# Fitting a minibinder to a YqcC family protein

The binder covers a mixed surface on a YqcC family protein from Anaerobiospirillum. A target helix presents tyrosine, threonine and glutamate side chains, while neighbouring loops add nonpolar patches of proline, methionine and leucine. The binder is a 64-residue, mostly helical miniprotein. All structures and binding changes here come from computational prediction, with nothing measured at the bench.

Target sequence: MSKHHQHKKQHDRKAIAEHLQQLEDELHALELWGGSAKRPSDQVLAQLSPMGINEIEFHEWLEYVLVERFRELLEQELPLPDYMLVHTYAQEVYRGEWGKYRKLIGILQELDKLISIREAEQK

Starting binder: MTKREKKRELAKRILIRHHREMGDEEGLNMVLSGRSLREVVDKLIEKHPDMELFSFDDEVLSDN

Predicted complex (target, then binder):
């Protein structure tokens, strides 16, 4: 509450938390949620820097990286990223099956919008 | 088609869609003109270092 002169918009943290829950629920409905029993080791997850995250499946990245990271940031009241573009991956990963994955892709589109509060560069 | 070739084709399609969504014509042209995927991704990360991005492993980005 002490930083009231930010030059950026503020995230709607409640809406983000709600969409993270929707993402989890949809992954359950699609039978893609692995839970703690299938969680990759901390060593594997630590090696998933932005350049190396393809060592796991996309839905595993959603569960064990995206959801976990954002829930931790929300819980600790830490800053969130100000730009995200993940739904494009879902669109191509599930190409040909968009009917089955339409809801999942839609949830990711909303998360991308909720996270992406950076004003477009006007240059 | 091998598993690697399928993943590289997927990565290219994602990068095309990604640059179109961002409105990045320079990056889009790099992908469409056949620049190496490593080069395209490195440039994207350089331009947007704080973007949350699902990335590809080195095997997928390598030309060999």
């Amino acid at each position: 509450m002490s930083k009231h002169h930010q030059h950026k918009k503020q995230h709607d943290r409640k809406a983000i938390a709600e969409h993270l829950q929707q993402l989890e629920d949809e992954l359950h409905a699609l039978e893609l949620w692995g839970g703690s029993a299938k969680r990759p080791s901390d060593q594997v997850l630590a090696q998933l820097s932005p350049m190396g995250i393809n060592e796991i499946e996309f839905h595993e990245w959603l569960e064990y990286v995206l959801v976990e990271r954002f829930r931790e940031l929300l819980e600790q009241e830490l800053p969130l990223p100000d730009y995200m573009l993940v739904h494009t991956y879902a669109q191509e990963v599930y190409r040909g099956e968009w009917g089955k994955y339409r809801k999942l892709i839609g949830i990711l589109q909303e998360l991308d919008k909720l996270i992406s509060i950076r004003e477009a560069e006007q240059k | 088609m091998t598993k690697r070739e399928k993943k590289r084709e997927l990565a290219k399609r994602i990068l095309i869609r990604h640059h179109r969504e961002m409105g990045d014509e320079e990056g889009l042209n790099m992908v469409l003109s056949g620049r190496s995927l490593r080069e395209v991704v490195d440039k994207l990360i350089e331009k947007h270092p704080d973007m949350e991005l699902f990335s590809f492993d080195d095997e997928v980005l390598s030309d060999n």

At the start, the binder's helix 1 runs along target residues Y83 to V93, while its helix 4 and the following loop reach target M51, W61 and Y89. Below, target residues are always marked as such, and all others belong to the binder.

## Helix 1 and the nonpolar residues of helix 4

Trial 1 combines R38Y with F54V and is predicted to be severely damaging relative to the starting design. R38, in helix 3, has no lasting target contact, but F54 nestles among target I53, F58, W61 and Y89. Valine probably cannot fill the space of that ring. The variant has no reliable modelled placement, however, so its new contacts are unknown.

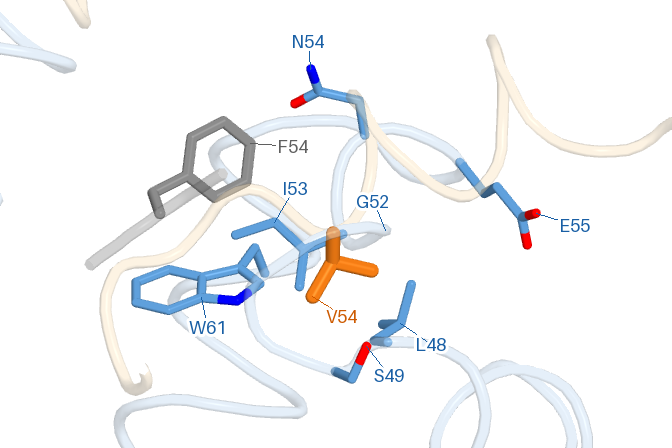
F54V laid onto the earlier pose, with the old side chain gray, the new one orange and target residues, including I53 and W61, blue. In every panel, a dashed line is a polar contact in that particular model; the description keeps to bonds found in a majority of the models.

H18L and R38W, in trial 2, make a far poorer predicted binder. H18 in helix 1 rests on target L85 and hydrogen-bonds to target T88. Leucine could keep a nonpolar contact but has no side-chain group for that bond, a plausible cost that the uncertain pose cannot confirm.

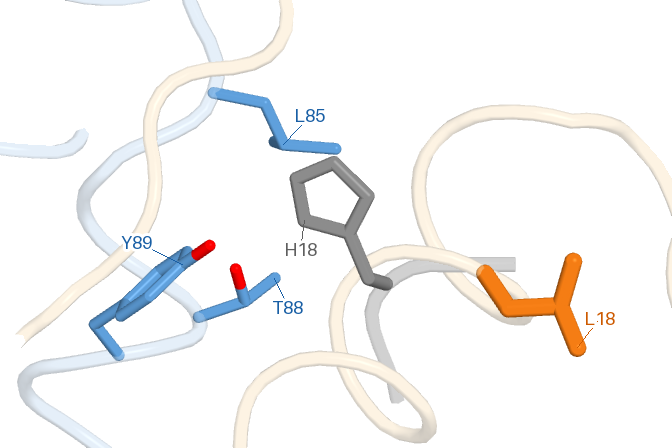
H18L overlaid on the earlier pose, near target L85, T88 and Y89.

In trial 3, R17Y with D58F is expected to hurt badly. R17 lies along target T88 and Q91 and forms a salt bridge, a pairing of opposite charges, with target E92. Tyrosine lacks the necessary charge. D58, in the loop after helix 4, has no steady contact to lose, and neither new ring can be placed confidently.

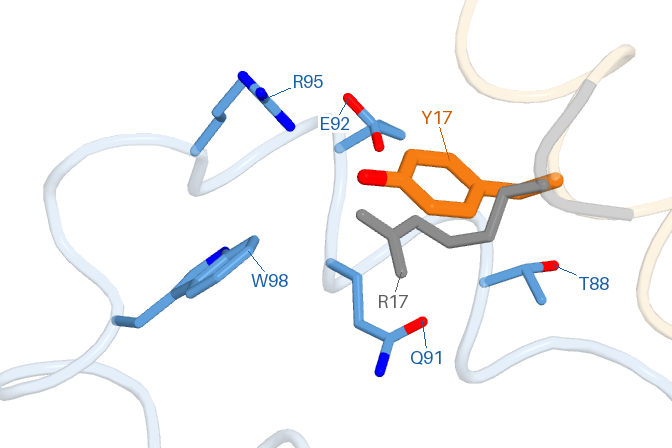
R17Y laid onto the earlier pose, beside target T88, Q91, E92 and R95.

Trial 4, M22W plus R38M, is far inferior by the score. M22 fits against target Y83 and L85. Methionine can bend to suit a surface, whereas tryptophan is broad and rigid, so shape may matter here, although no dependable pose shows how the ring would sit.

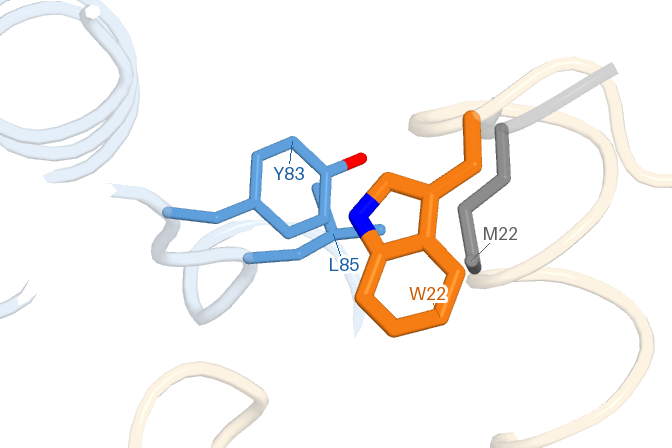
M22W superimposed on the earlier pose, with target Y83 and L85.

Trial 5 brings H18R, R38V and D57A, together predicted to be very damaging. A long, charged side chain replaces the histidine beside target L85 and T88, and the loop residue touching target N54 is trimmed. With the binding position unresolved, the blame cannot be divided.

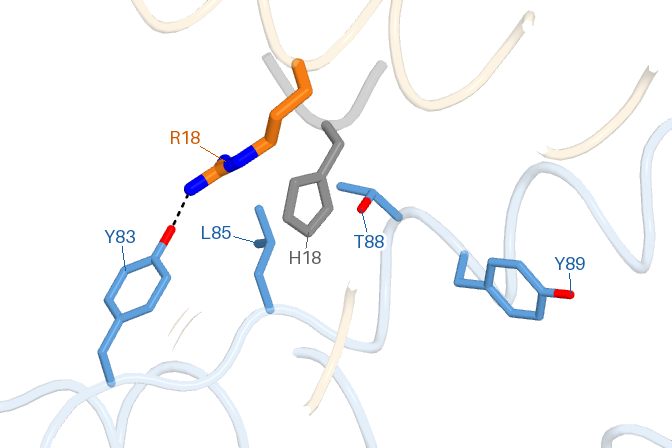
H18R with target Y83, L85, T88 and Y89.

E21M and H48Y give a poorer predicted binder in trial 6. E21 in helix 1 meets target L85, H87 and T88, while the loop residue H48 only grazes target R118. Methionine may suit that partly polar patch less well than glutamate, but the variant's placement is too uncertain to tell.

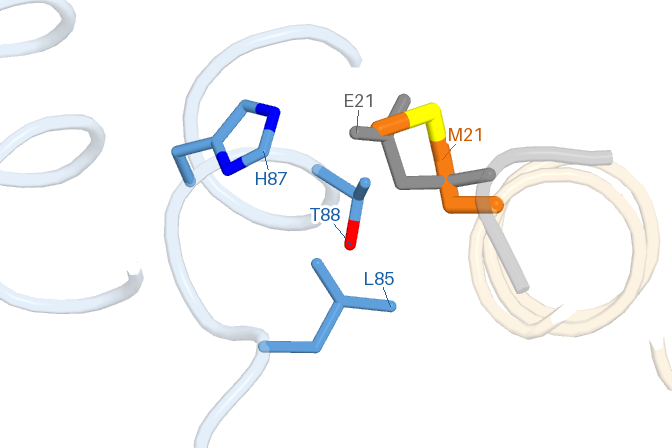
E21M beside target L85, H87 and T88.

In trial 7, I14V, M22S and R38H are expected to hurt. I14 sits against target Y89 and E92, and M22 against target Y83 and L85. Shortening both probably thins the packing of helix 1, though no trustworthy pose emerges. R38 has never changed alone, so its own contribution remains unknown.

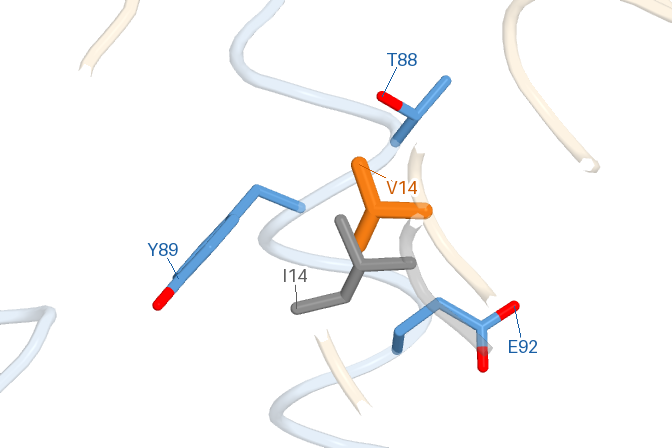
I14V with target T88, Y89 and E92.

Trial 8 pairs L10V with L53A and is inferior by the score. L10 covers target E92 and V93, and L53 leans on target Y89. Smaller side chains would presumably bury less surface, but again the new contacts are unclear. The starting design is still the running best.

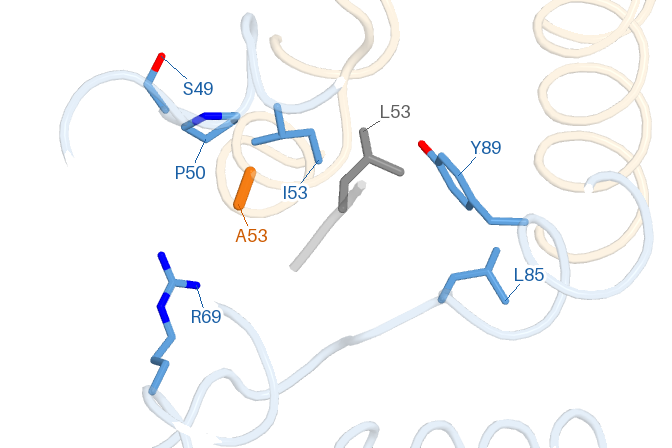
L53A laid onto the earlier pose, among target residues including P50, L85 and Y89.

## Polar side chains in and around helices 1 and 4

Trial 9 introduces H18Q and E52K, a pair predicted to be strongly advantageous. Q18 keeps the hydrogen bond to target T88, adds one to the backbone of target L85, and lies against target L85, T88 and Y89. Glutamine's flexible amide can both donate and accept hydrogen bonds, which may suit this spot better than histidine, leucine or arginine.

E52 gives up its salt bridge with target R69, its packing against target F70 and M84, and its backbone bond to target Y83, and K52 merely brushes target P50. The binder also shifts, bringing K7 against target I53 and N54. Neither mutation can be credited alone, and both enter the new running best.

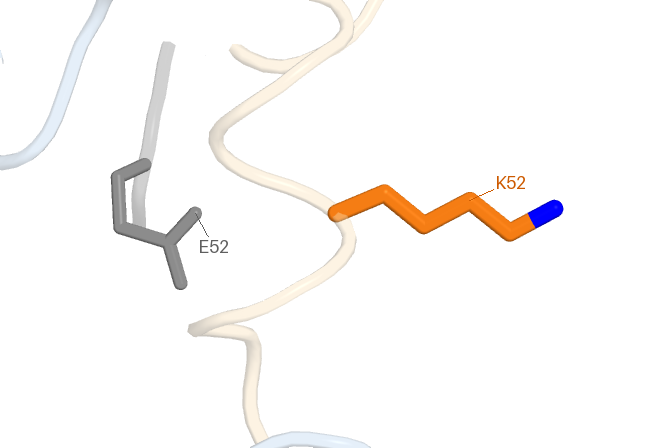
E52K with the old binder laid onto the new pose and no target residue near enough to draw.

R17L, D50E and D57T, in trial 10, are expected to hurt greatly. L17 still touches target T88 and E92 but cannot form the salt bridge, a limitation it shares with the earlier tyrosine. E50 gains a salt bridge to target R118 yet, like D50, stays near the negative target D82. T57 keeps a hydrogen bond to target N54 and loses aspartate's bonds to target S49. The lost polar contacts plausibly outweigh the new one.

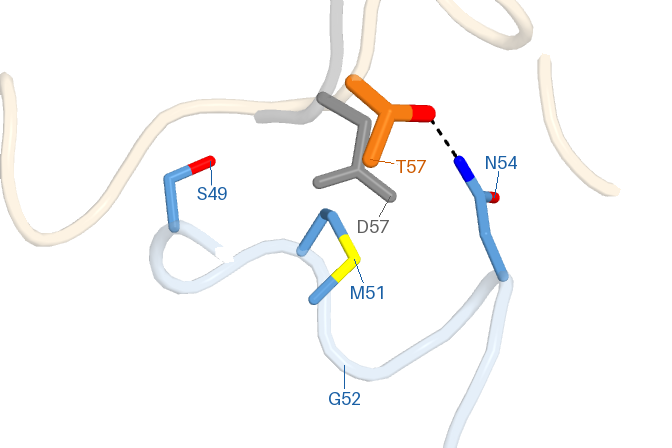
D57T near target S49, M51, G52 and N54.

Trial 11, with K3G, H48M and D50N, yields a much poorer predicted binder. G3 loses a faint contact with target N54, while M48 keeps target Y83 and adds target R118. N50 removes the charge repulsion with target D82 and still hydrogen-bonds to it. These local changes hardly explain the result. Backbone bonds lost from K47 to target R118 and from D57 to target S49 may contribute, as may glycine's tendency to loosen helices.

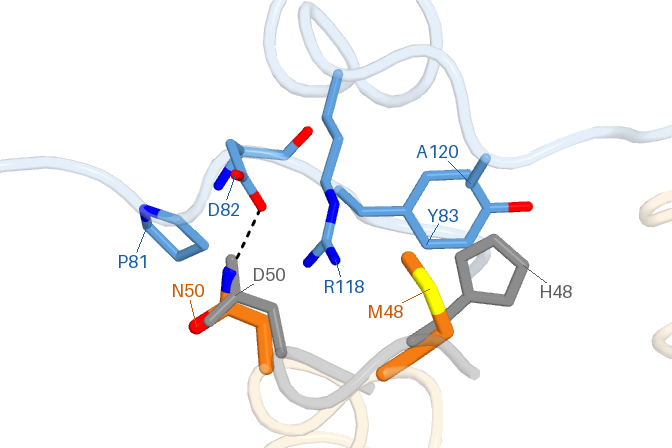
D50N and H48M with target P81, D82, Y83 and R118.

## Helix 4 and the loop that follows

In trial 12, L53Y with S55T is superior by the score. Y53 rests on target P81 as leucine does in the shifted pose, and position 55 moves its backbone hydrogen bond from target M51 to target S49. Binder M51 gains contact with target M84, and F54 with target P81, although K7 and D57 lose some contacts. Closer seating of helix 4 may explain the gain. Both mutations join the running best.

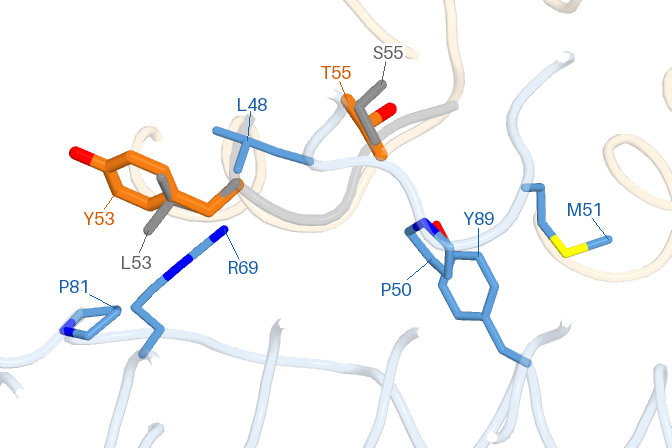
L53Y and S55T among target P50, M51, R69, P81 and Y89.

Trial 13 adds N29R, T55S and D57P, which are expected to help. Position 29, in helix 2, has no steady target contact before or after. The restored S55 only skims target S49 and Y89, and P57 lies against target S49 in place of aspartate's hydrogen bonds to target S49 and I53. Q18 also loses its bond to the target L85 backbone. The contacts do not explain the improvement, though proline might usefully stiffen the loop. This variant becomes the running best.

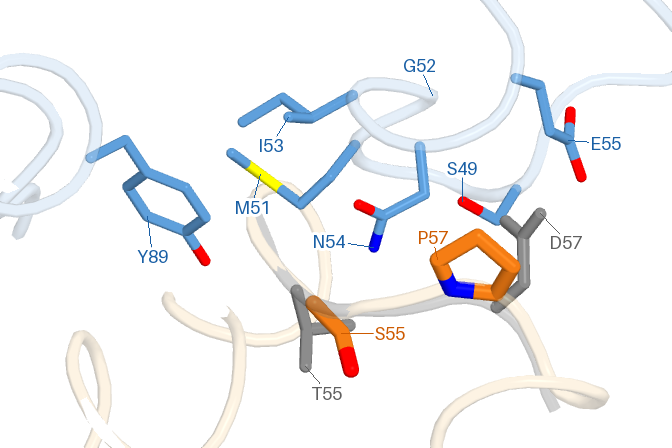
D57P and T55S near target S49, I53, N54 and Y89.

Y53F and V60S, in trial 14, are predicted to be highly damaging. Y53 by now makes only slight contact with target P50 and P81, whereas F53 presses against target L73 and P81 and bonds through its backbone to target R69. Position 60 has no lasting contact either way. The binder shifts, gaining some helix 1 contacts but losing others, including E21's hydrogen bond to target H87. Added local contact may therefore come at the expense of overall fit.

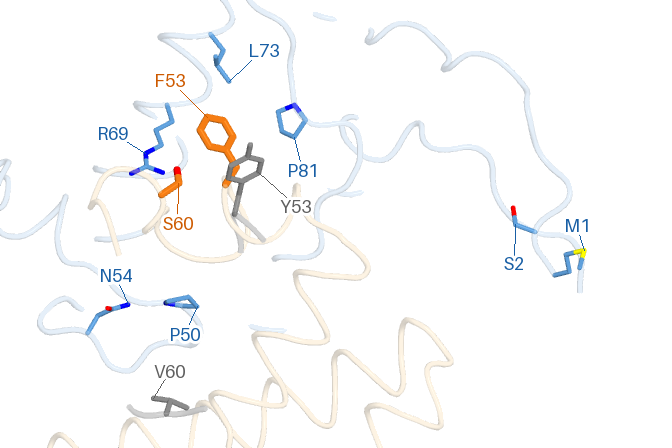
Y53F and V60S with target residues including P50, R69, L73 and P81.

## The middle of helix 1

Trial 15 combines I14A with Q18R and is far inferior by the score. I14 spans target T88, Y89 and E92, while alanine reaches only target Y89. R18 bonds to the backbone of target L85 but drops the hydrogen bond to target T88, and F54 loses its backbone bond to target Y89. Thinner packing and lost bonds are both likely costs.

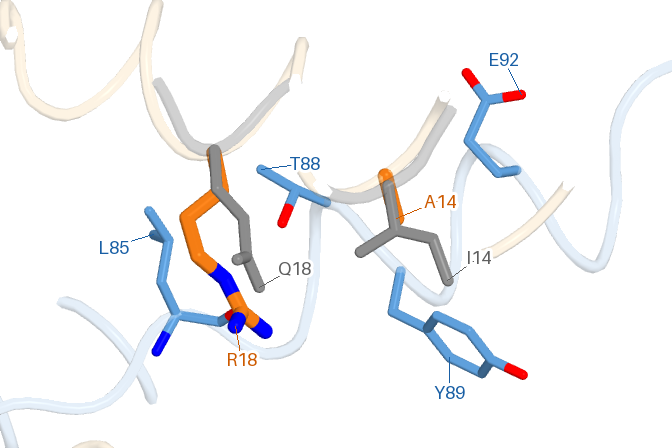
I14A and Q18R beside target L85, T88, Y89 and E92.

In trial 16, I14W, H48V and Y53M produce a far poorer predicted binder. Despite its size, W14 scarcely reaches target L85 and T88. V48 leaves target Y83, as does M22, and E21 loses its bond to target H87. A new backbone bond between M53 and target M51 apparently cannot compensate. Taken with valine and alanine, tryptophan suggests that position 14 favors isoleucine's intermediate size.

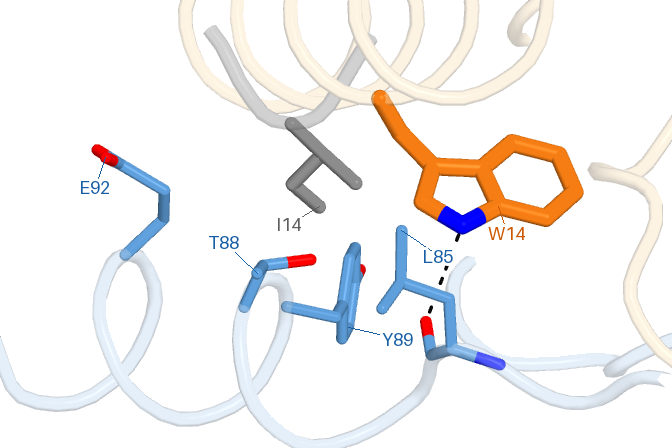
I14W with target L85, T88, Y89 and E92.

## The whole interface

The overall best is the design from trial 13, a far better predicted binder than the start, with a confidently modelled interface. It carries H18Q, N29R, E52K, L53Y and D57P, with position 55 back to serine.

Final binder: MTKREKKRELAKRILIRQHREMGDEEGLRMVLSGRSLREVVDKLIEKHPDMKYFSFPDEVLSDN

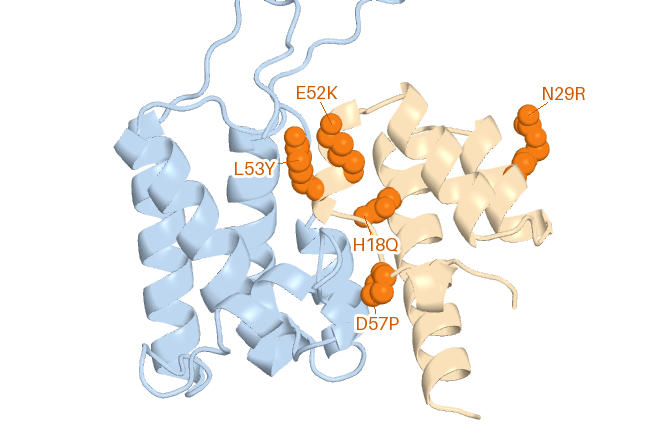
The final complex, with the target pale blue, the binder pale orange and side chains that differ from the start as orange spheres.

Because every trial changes several residues, preferences at single positions are inferences. Along helix 1, the predictions favor arginines at 13 and 17 to pair with target E92, a medium-sized branched side chain at 14 against target Y89, and a neutral hydrogen-bonding glutamine at 18 for target T88. They also favor keeping glutamate at 21 beside target H87 and a flexible methionine at 22 over target Y83 and L85.

Around helix 4, the favored design keeps H48 and binder M51 on target Y83, the F54 ring among target W61, P81, M84 and V86, and F56 on target Y89. K52, Y53 and P57 belong to the preferred combination despite their modest contacts. The predictions argue against shrinking the nonpolar side chains that carry the interface, putting tryptophan at 14 or 22, removing the charge at 17, or giving up the hydrogen bond to target T88.